The target is a PUA domain-containing protein, or possibly a single domain of it.

Target sequence: MMSKDWSIRKRRPVRRKHIAPLLKALEQSLGIDLSVDGAFLEMAEYGPWQMVFVNKVAIAIEVKNDDNERFAFLTLRGFLEHNDAAKWVEVDHGAIPFLMNGADCMVAGVQAADETIEKGELVWIRDMTHKKPLAIGWSIMAGSEMAEASKGKGIKTLHWFGDELWEMES

The starting design is a helical minibinder of 83 residues: MLEKLKELLEQMMKLGDEMLENGFDKEKAKLLKKLIDEFVEIILNSGKKTAEEFVEYAKKNMEDKEMVRLMKHGIHSAYENYR

Folding the sequences together gives this model.
Amino acid sequence: MMSKDWSIRKRRPVRRKHIAPLLKALEQSLGIDLSVDGAFLEMAEYGPWQMVFVNKVAIAIEVKNDDNERFAFLTLRGFLEHNDAAKWVEVDHGAIPFLMNGADCMVAGVQAADETIEKGELVWIRDMTHKKPLAIGWSIMAGSEMAEASKGKGIKTLHWFGDELWEMES
Amino acid sequence: MLEKLKELLEQMMKLGDEMLENGFDKEKAKLLKKLIDEFVEIILNSGKKTAEEFVEYAKKNMEDKEMVRLMKHGIHSAYENYR
């Protein structure tokens, strides 16, 4: 069992204008409305994550890919409020327990995918029945290819239901 | 061997379904991890060829096609997530 050594660091209130570029990027990439008017906004660090809190809930993150490029995305708790967001991948019932344990998503479990997904983008994985968010990760292939593939890894899992970030006390 | 793997997969699915419906539960997540670790241990100790033979046997002899698909997914996941 690996020990956990992350803690929330540098947690501080921020003004909306300081995170406006991040919020705008999220709205544009996911096709959602992130209305934070009147909300209490904070930023913090948690392990590899640069975090944005909205009313004390960890809603968004900024992460780096293998090429050290920065990307903004929602957390799973953020996707609970935005189940209409783009960049979704739907999986069958059989994939759920493995994803809840942090496994990478195999294309054999993929039933449908947002065709706008490009290779190397962040995506979120949801169950096909209730559309509940299960994990987020880096897509290894385009969304149009993912639904057609018969075997292999489709998404490298980064954050999943029940992981350290999900369990983080905010 | 095949029956044990089927029992593990059924329990894993039940726990996953319960947490999807009722929300995250730390004790259920611990049990789920334990069941997955046991499943993976059996698969990896059996070897890849033998694990694939389990799938082929299940295809020919089991009527539950969802369970066959689940076993294939679990075997692929075991080898892809343990290095």
């Amino acid at each position: 069992m690996m020990s956990k050594d992350w803690s929330i660091r540098k947690r501080r209130p921020v003004r909306r204008k300081h995170i406006a570029p991040l919020l705008k990027a999220l709205e544009q990439s996911l096709g959602i409305d992130l209305s934070v008017d009147g909300a209490f906004l904070e930023m913090a660090e948690y392990g590899p994550w640069q975090m944005v809190f909205v009313n004390k809930v960890a809603i968004a993150i900024e992460v780096k890919n293998d090429d050290n490029e920065r990307f903004a995305f929602l957390t799973l708790r953020g996707f609970l409020e935005h189940n209409d967001a783009a960049k979704w991948v739907e999986v069958d019932h059989g994939a759920i327990p493995f994803l809840m344990n942090g496994a990478d998503c195999m294309v054999a479990g993929v039933q449908a995918a947002d065709e706008t997904i490009e290779k190397g983008e962040l995506v979120w994985i949801r169950d096909m029945t209730h559309k509940k968010p299960l994990a987020i990760g880096w897509s290894i292939m385009a969304g149009s290819e993912m639904a057609e593939a018969s075997k292999g890894k489709g998404i490298k899992t980064l954050h999943w239901f029940g992981d350290e970030l999900w369990e983080m006390e905010s | 061997m095949l029956e044990k793997l089927k029992e593990l997969l059924e329990q894993m699915m039940k726990l996953g379904d319960e947490m999807l419906e009722n929300g995250f539960d730390k004790e259920k997540a611990k049990l789920l991890k334990k069941l997955i670790d046991e499943f993976v241990e059996i698969i990896l100790n059996s070897g890849k060829k033998t694990a694939e033979e389990f799938v082929e046997y299940a295809k020919k002899n089991m009527e539950d096609k969802e369970m066959v698909r689940l076993m294939k997914h679990g075997i692929h996941s075991a080898y892809e997530n343990y290095r």

The site centres on a helical stretch of the target from His93 to Asn101, where Pro97, Phe98 and Met100 offer a nonpolar surface. Around it lie the Ala103 to Met106 loop, a patch formed by Asp127, Lys132 and Leu134, and the aromatic pair Phe161 and Trp166. All the structures and effects on binding here are computed, and none is measured. Each variant is made from the best design so far, called the parent, and is compared with it.

M19V shortens a side chain in binder helix 1 that rests against the target's Met100. Once it is in the sequence, predicted affinity is much lower. The variant has no reliable pose, but a plausible reason is that valine lacks methionine's reach and is less comfortable in a helix.

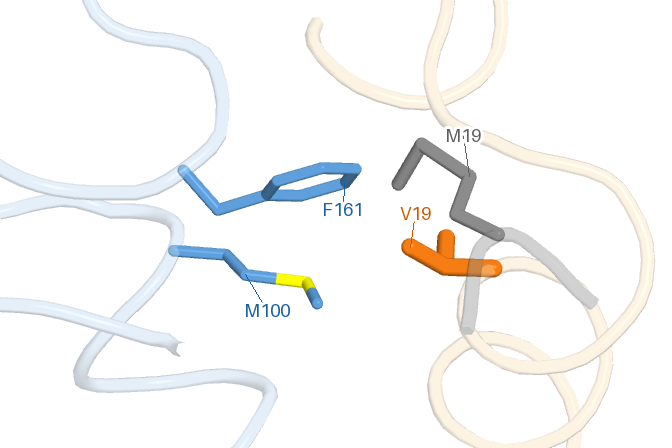
M19V is shown with the old side chain in gray, the new one in orange and target residues Met100 and Phe161 in blue. The close-ups each come from a single predicted structure, whose polar contacts are dashed; some don't hold up in repeat predictions, and the text doesn't count them.

L20R and N81H come together. Binder Leu20 touches the target's Ile96, Met100, Asp127, Lys132 and Leu134, while binder Asn81, in helix 4, meets Ala103 and hydrogen-bonds to the Asp104 backbone. Introduce both and you get a steep decline in modelled binding. The binder cannot be placed with confidence. A charge among Leu20's nonpolar neighbours could be costly, although either substitution may be responsible.

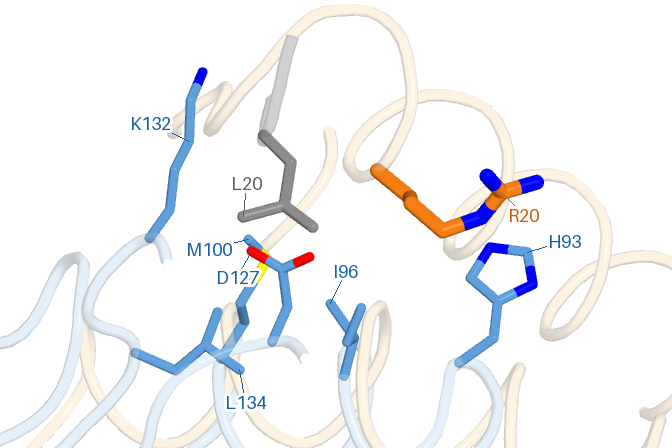
L20R is shown near target Ile96, Met100, Asp127, Lys132 and Leu134, with the variant laid onto the parent's pose.

G23W replaces a binder loop glycine that only grazes the target's Phe161. Scoring it suggests much poorer binding. The tryptophan reaches target Leu80, Phe161 and Trp166, but binder Met13 loses its contact with Pro97. The large ring may gain its contacts by shifting helix 1, or the loop may need glycine's flexibility.

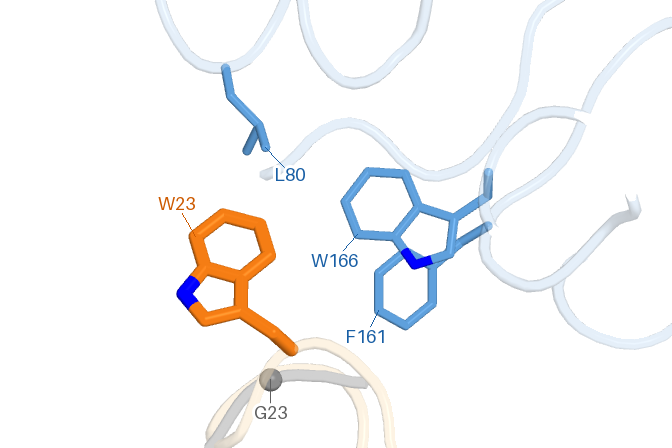
G23W is shown with target Leu80, Phe161 and Trp166.

G74T and N81Y alter binder helix 4, where Gly74 brushes the target's Phe98 and Asn81 engages Ala103 and Asp104. If we introduce them, we see far looser predicted binding. Thr74 now lies against Phe98, and Tyr81 keeps Ala103 but forfeits the hydrogen bond to Asp104. Binder His73 also loses Phe98 and Met106, so both crowding and the missing bond may contribute.

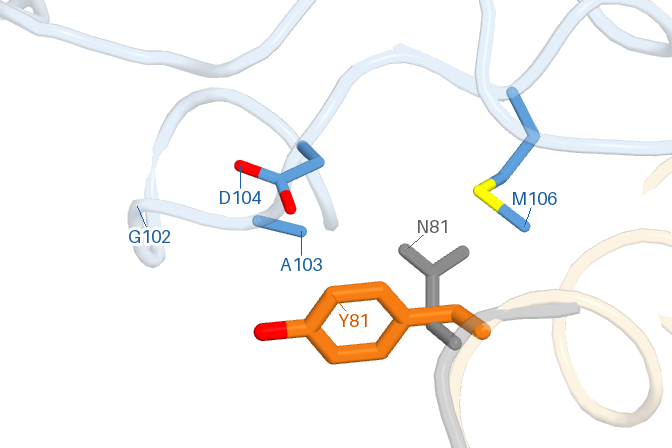
N81Y is shown near target Ala103, Asp104 and Met106, with the parent laid onto the new pose.

K33Y and I36Y sit in binder helix 2, where Lys33 scarcely reaches the target's Asn101 and Ile36 leans on Phe98 and Asn101. The short version: likely much worse binding. No dependable pose emerges. Two aromatic rings may be more than the space beside the target helix can hold.

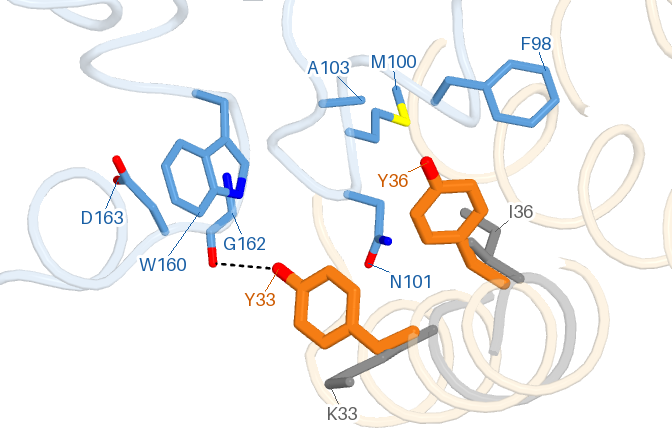
K33Y and I36Y are shown near target Phe98, Met100, Asn101 and Ala103.

L20Y puts a ring in place of the binder leucine that spans target Ile96, Met100 and the Lys132 patch. With it in the sequence, computed affinity is lower. Tyr20 keeps the leucine's partners, adds the target's His130 and hydrogen-bonds to the Lys132 backbone, so the contacts do not explain the loss.

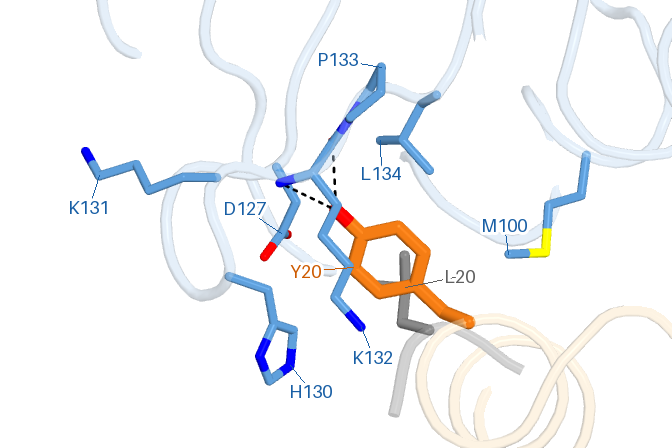
L20Y is shown with target Met100, Asp127, His130, Lys132 and Leu134.

M12V and I36Y change two binder residues that share the target's Phe98, with Met12 of helix 1 also covering Pro97 and Ile36 also meeting Asn101. Introduce the pair and the prediction is a sharp decline in binding. The pose is too uncertain to interpret. Valine may leave a gap or tyrosine may crowd the site, but their effects cannot be separated.

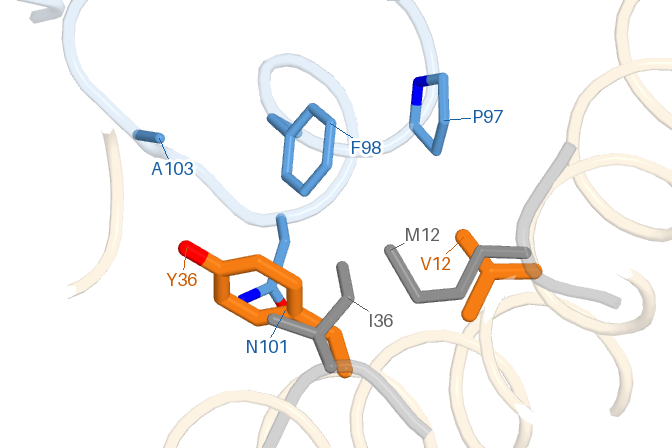
M12V and I36Y are shown with target Pro97, Phe98, Asn101 and Ala103.

M19R and L20K replace neighbouring binder residues that both contact the target's Met100. Scoring them suggests far poorer binding, and no convincing placement is found. Charged groups are expensive to pull out of water, which probably makes them poor partners for this partly nonpolar surface.

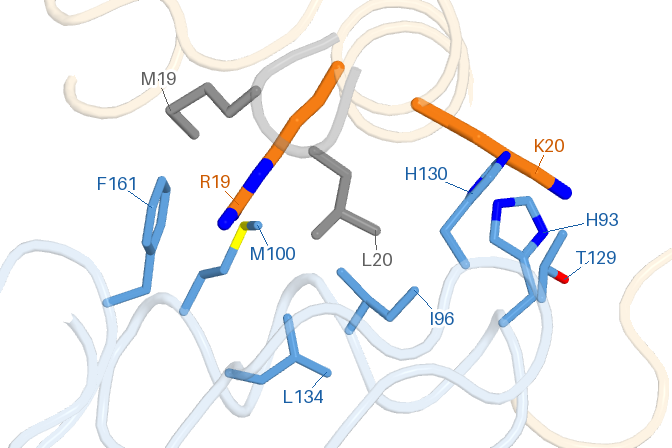
M19R and L20K are shown near target Ile96, Met100 and Leu134, with the variant laid onto the parent's pose.

L20F and I36L reshape two nonpolar binder residues, one beside target Ile96 and Met100, the other beside Phe98 and Asn101. If we make both substitutions, modelled binding is much looser. Leu36 retains its partners, but Phe20 loses Ile96 and Met100, and binder Phe24 parts from Trp166. Shape seems to matter as well as hydrophobicity, though neither substitution is isolated here.

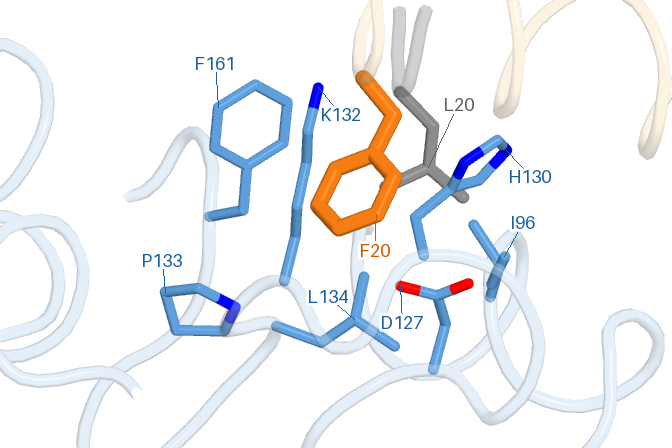
L20F is shown near target Ile96, Asp127, Lys132 and Leu134.

F24R comes with I36V. Phe24, in a binder loop, lies against the target's Phe161, Gly162, Trp166 and Glu167, and Ile36 against Phe98 and Asn101. In short, binding is likely worse. Arg24 keeps Phe161 and forms a salt bridge with Glu167, but gives up Gly162 and Trp166. Val36 holds its partners, while binder Leu32 gains Met100 and binder Phe39 gains Phe98. The salt bridge may not repay the lost aromatic packing, although the valine could also contribute.

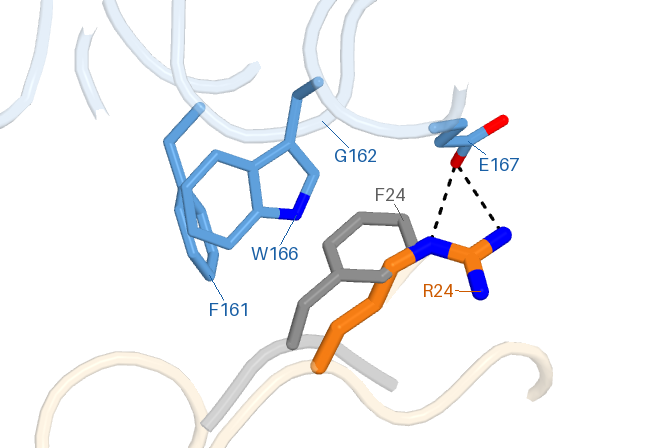
F24R is shown with target Phe161, Gly162, Trp166 and Glu167.

L32P and K33N fall in binder helix 2, where Leu32 contacts the target's Pro97 and Lys33 skims Asn101. Once both are present, affinity is expected to be far lower. There is no trustworthy pose to inspect. Proline cannot donate a backbone hydrogen bond, so it may disrupt the helix.

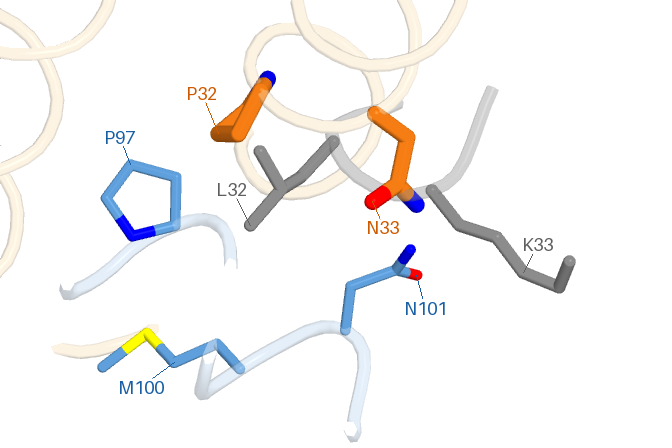
L32P and K33N are shown with target Pro97, Met100 and Asn101.

F24E swaps an acid for the binder ring that contacts target Phe161, Gly162, Trp166 and Glu167. Introduce it and you get a decline in predicted binding. Glu24 packs only against Gly162 and sits near the negative Glu167. Repulsion and lost aromatic packing probably outweigh the contacts gained elsewhere, from binder Leu32 to Met100 and binder His73 to Ala108.

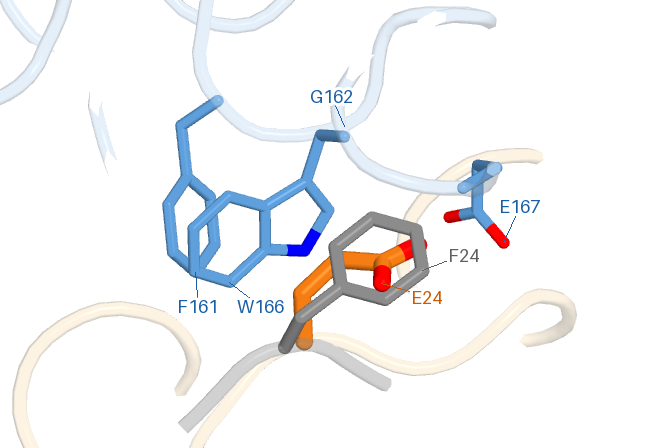
F24E is shown with target Phe161, Gly162, Trp166 and Glu167.

With the starting design still the parent, H73Y enlarges a ring in binder helix 4 that touches the target's Ala95, Phe98 and Met106. Scoring it suggests much better binding. Tyr73 keeps those partners, adds Gly94, Ala108 and Gly109, and hydrogen-bonds to the Met106 backbone. Binder Phe39 gains Phe98, while binder Met13 loses Pro97. The longer side chain appears to fill a recess lined by small residues, where backbone is accessible to its hydroxyl. This variant becomes the parent.

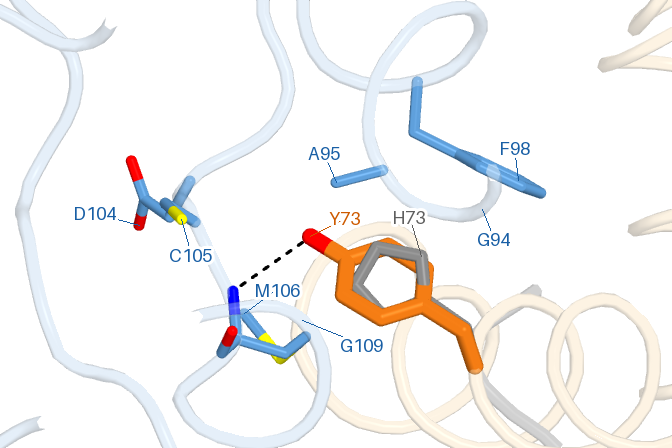
H73Y is shown near target Gly94, Ala95, Phe98, Met106 and Gly109.

E66S trims a glutamate in binder helix 4 that, in the new parent, touches and hydrogen-bonds to the target's His93. If we introduce it, predicted binding stays about steady. Ser66 makes no lasting contact, and the salt bridge from binder Arg69 to target Asp92 disappears. These polar links may be worth little because water competes for them. The substitution is not kept.

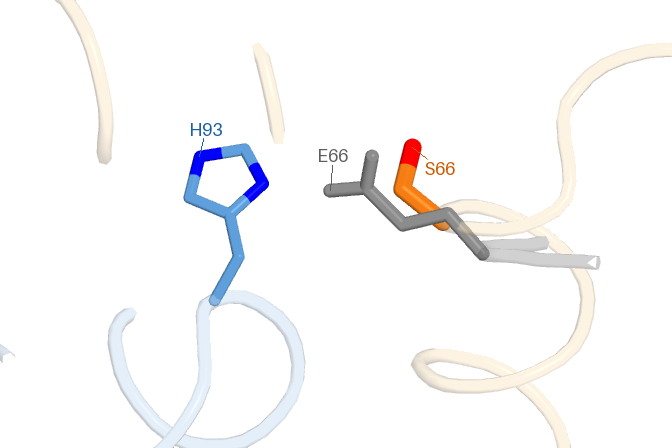
E66S is shown with target His93.

L20Y returns on the Tyr73 parent, again replacing the binder leucine beside target Ile96, Met100 and the Lys132 patch. The short version this time: likely much worse binding. Tyr20 bonds to the Lys132 backbone but loses Met100. Binder Met13 gains Gly94 and Pro97, yet binder Phe24 leaves Trp166, Phe39 leaves Phe98, and Glu66 loses its bond to His93. Both L20Y results would fit a ring too bulky to sit as leucine does.

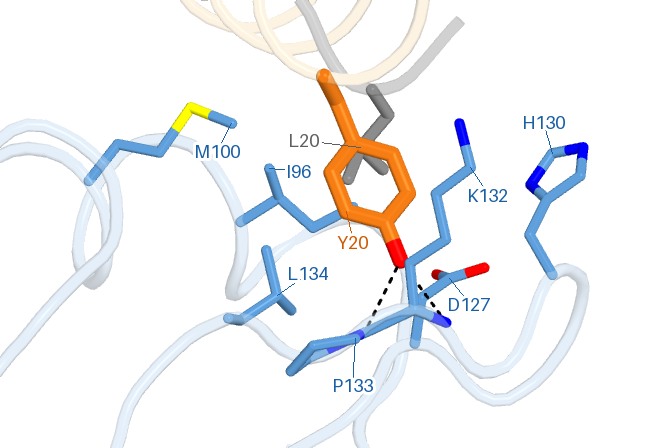
L20Y is shown near target Ile96, Met100, Asp127, Lys132 and Leu134.

D17E and L70H change binder helices 1 and 4, where Asp17 hydrogen-bonds to the target's His93 and Leu70 rests on Gly94. Once they are in the sequence, predicted affinity is higher. Glu17 only grazes His93 and Ile96, whereas His70 contacts Asp92, His93 and Gly94 and hydrogen-bonds to the Gly94 backbone. Binder Met13 regains Gly94 and Pro97, while Glu66 loses its bond to His93. The new backbone bond is a plausible cause, but the credit belongs to the pair, and both are kept.

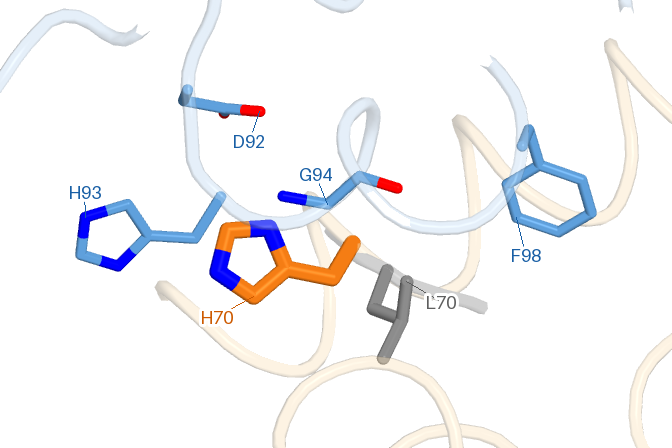
L70H is shown with target Asp92, His93, Gly94 and Phe98.

The best design overall carries D17E, L70H and H73Y. Its interface is modelled with confidence, and it is predicted to bind far better than the starting design.

Final sequence: MLEKLKELLEQMMKLGEEMLENGFDKEKAKLLKKLIDEFVEIILNSGKKTAEEFVEYAKKNMEDKEMVRHMKYGIHSAYENYR

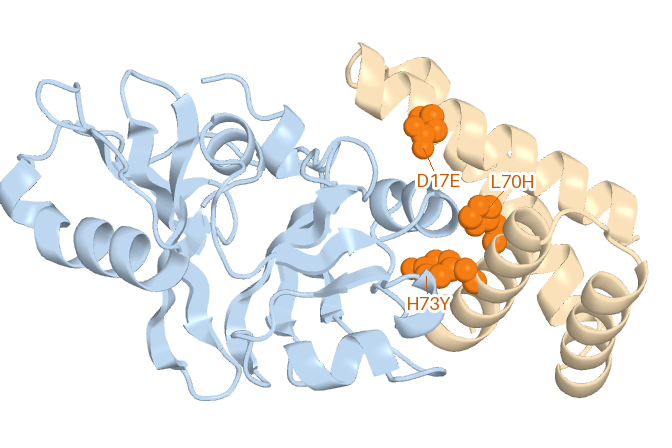
The final complex is shown with the target in pale blue, the binder in pale orange and the side chains changed by D17E, L70H and H73Y as orange spheres.

The predictions favor a binder that covers the target's Pro97, Phe98 and Met100 with well-fitted nonpolar side chains, here Met12, Met13, Met19, Leu32, Ile36 and Phe39. Among the residues tried, they prefer leucine at binder position 20, beside the Lys132 patch, and phenylalanine at 24, against Phe161 and Trp166. The clearest gain is tyrosine at 73, which combines packing with a hydrogen bond to the target backbone. Binder His70, favored together with Glu17, makes the same kind of bond, as does Asn81, while Glu66 appears dispensable.

They argue against a charge at binder position 24, a ring at 20, valine at 19 and tryptophan in place of Gly23. Charges at 19 and 20, tyrosine at 36, proline in helix 2 and replacements for Asn81 also look unfavorable, though that evidence comes only from paired substitutions.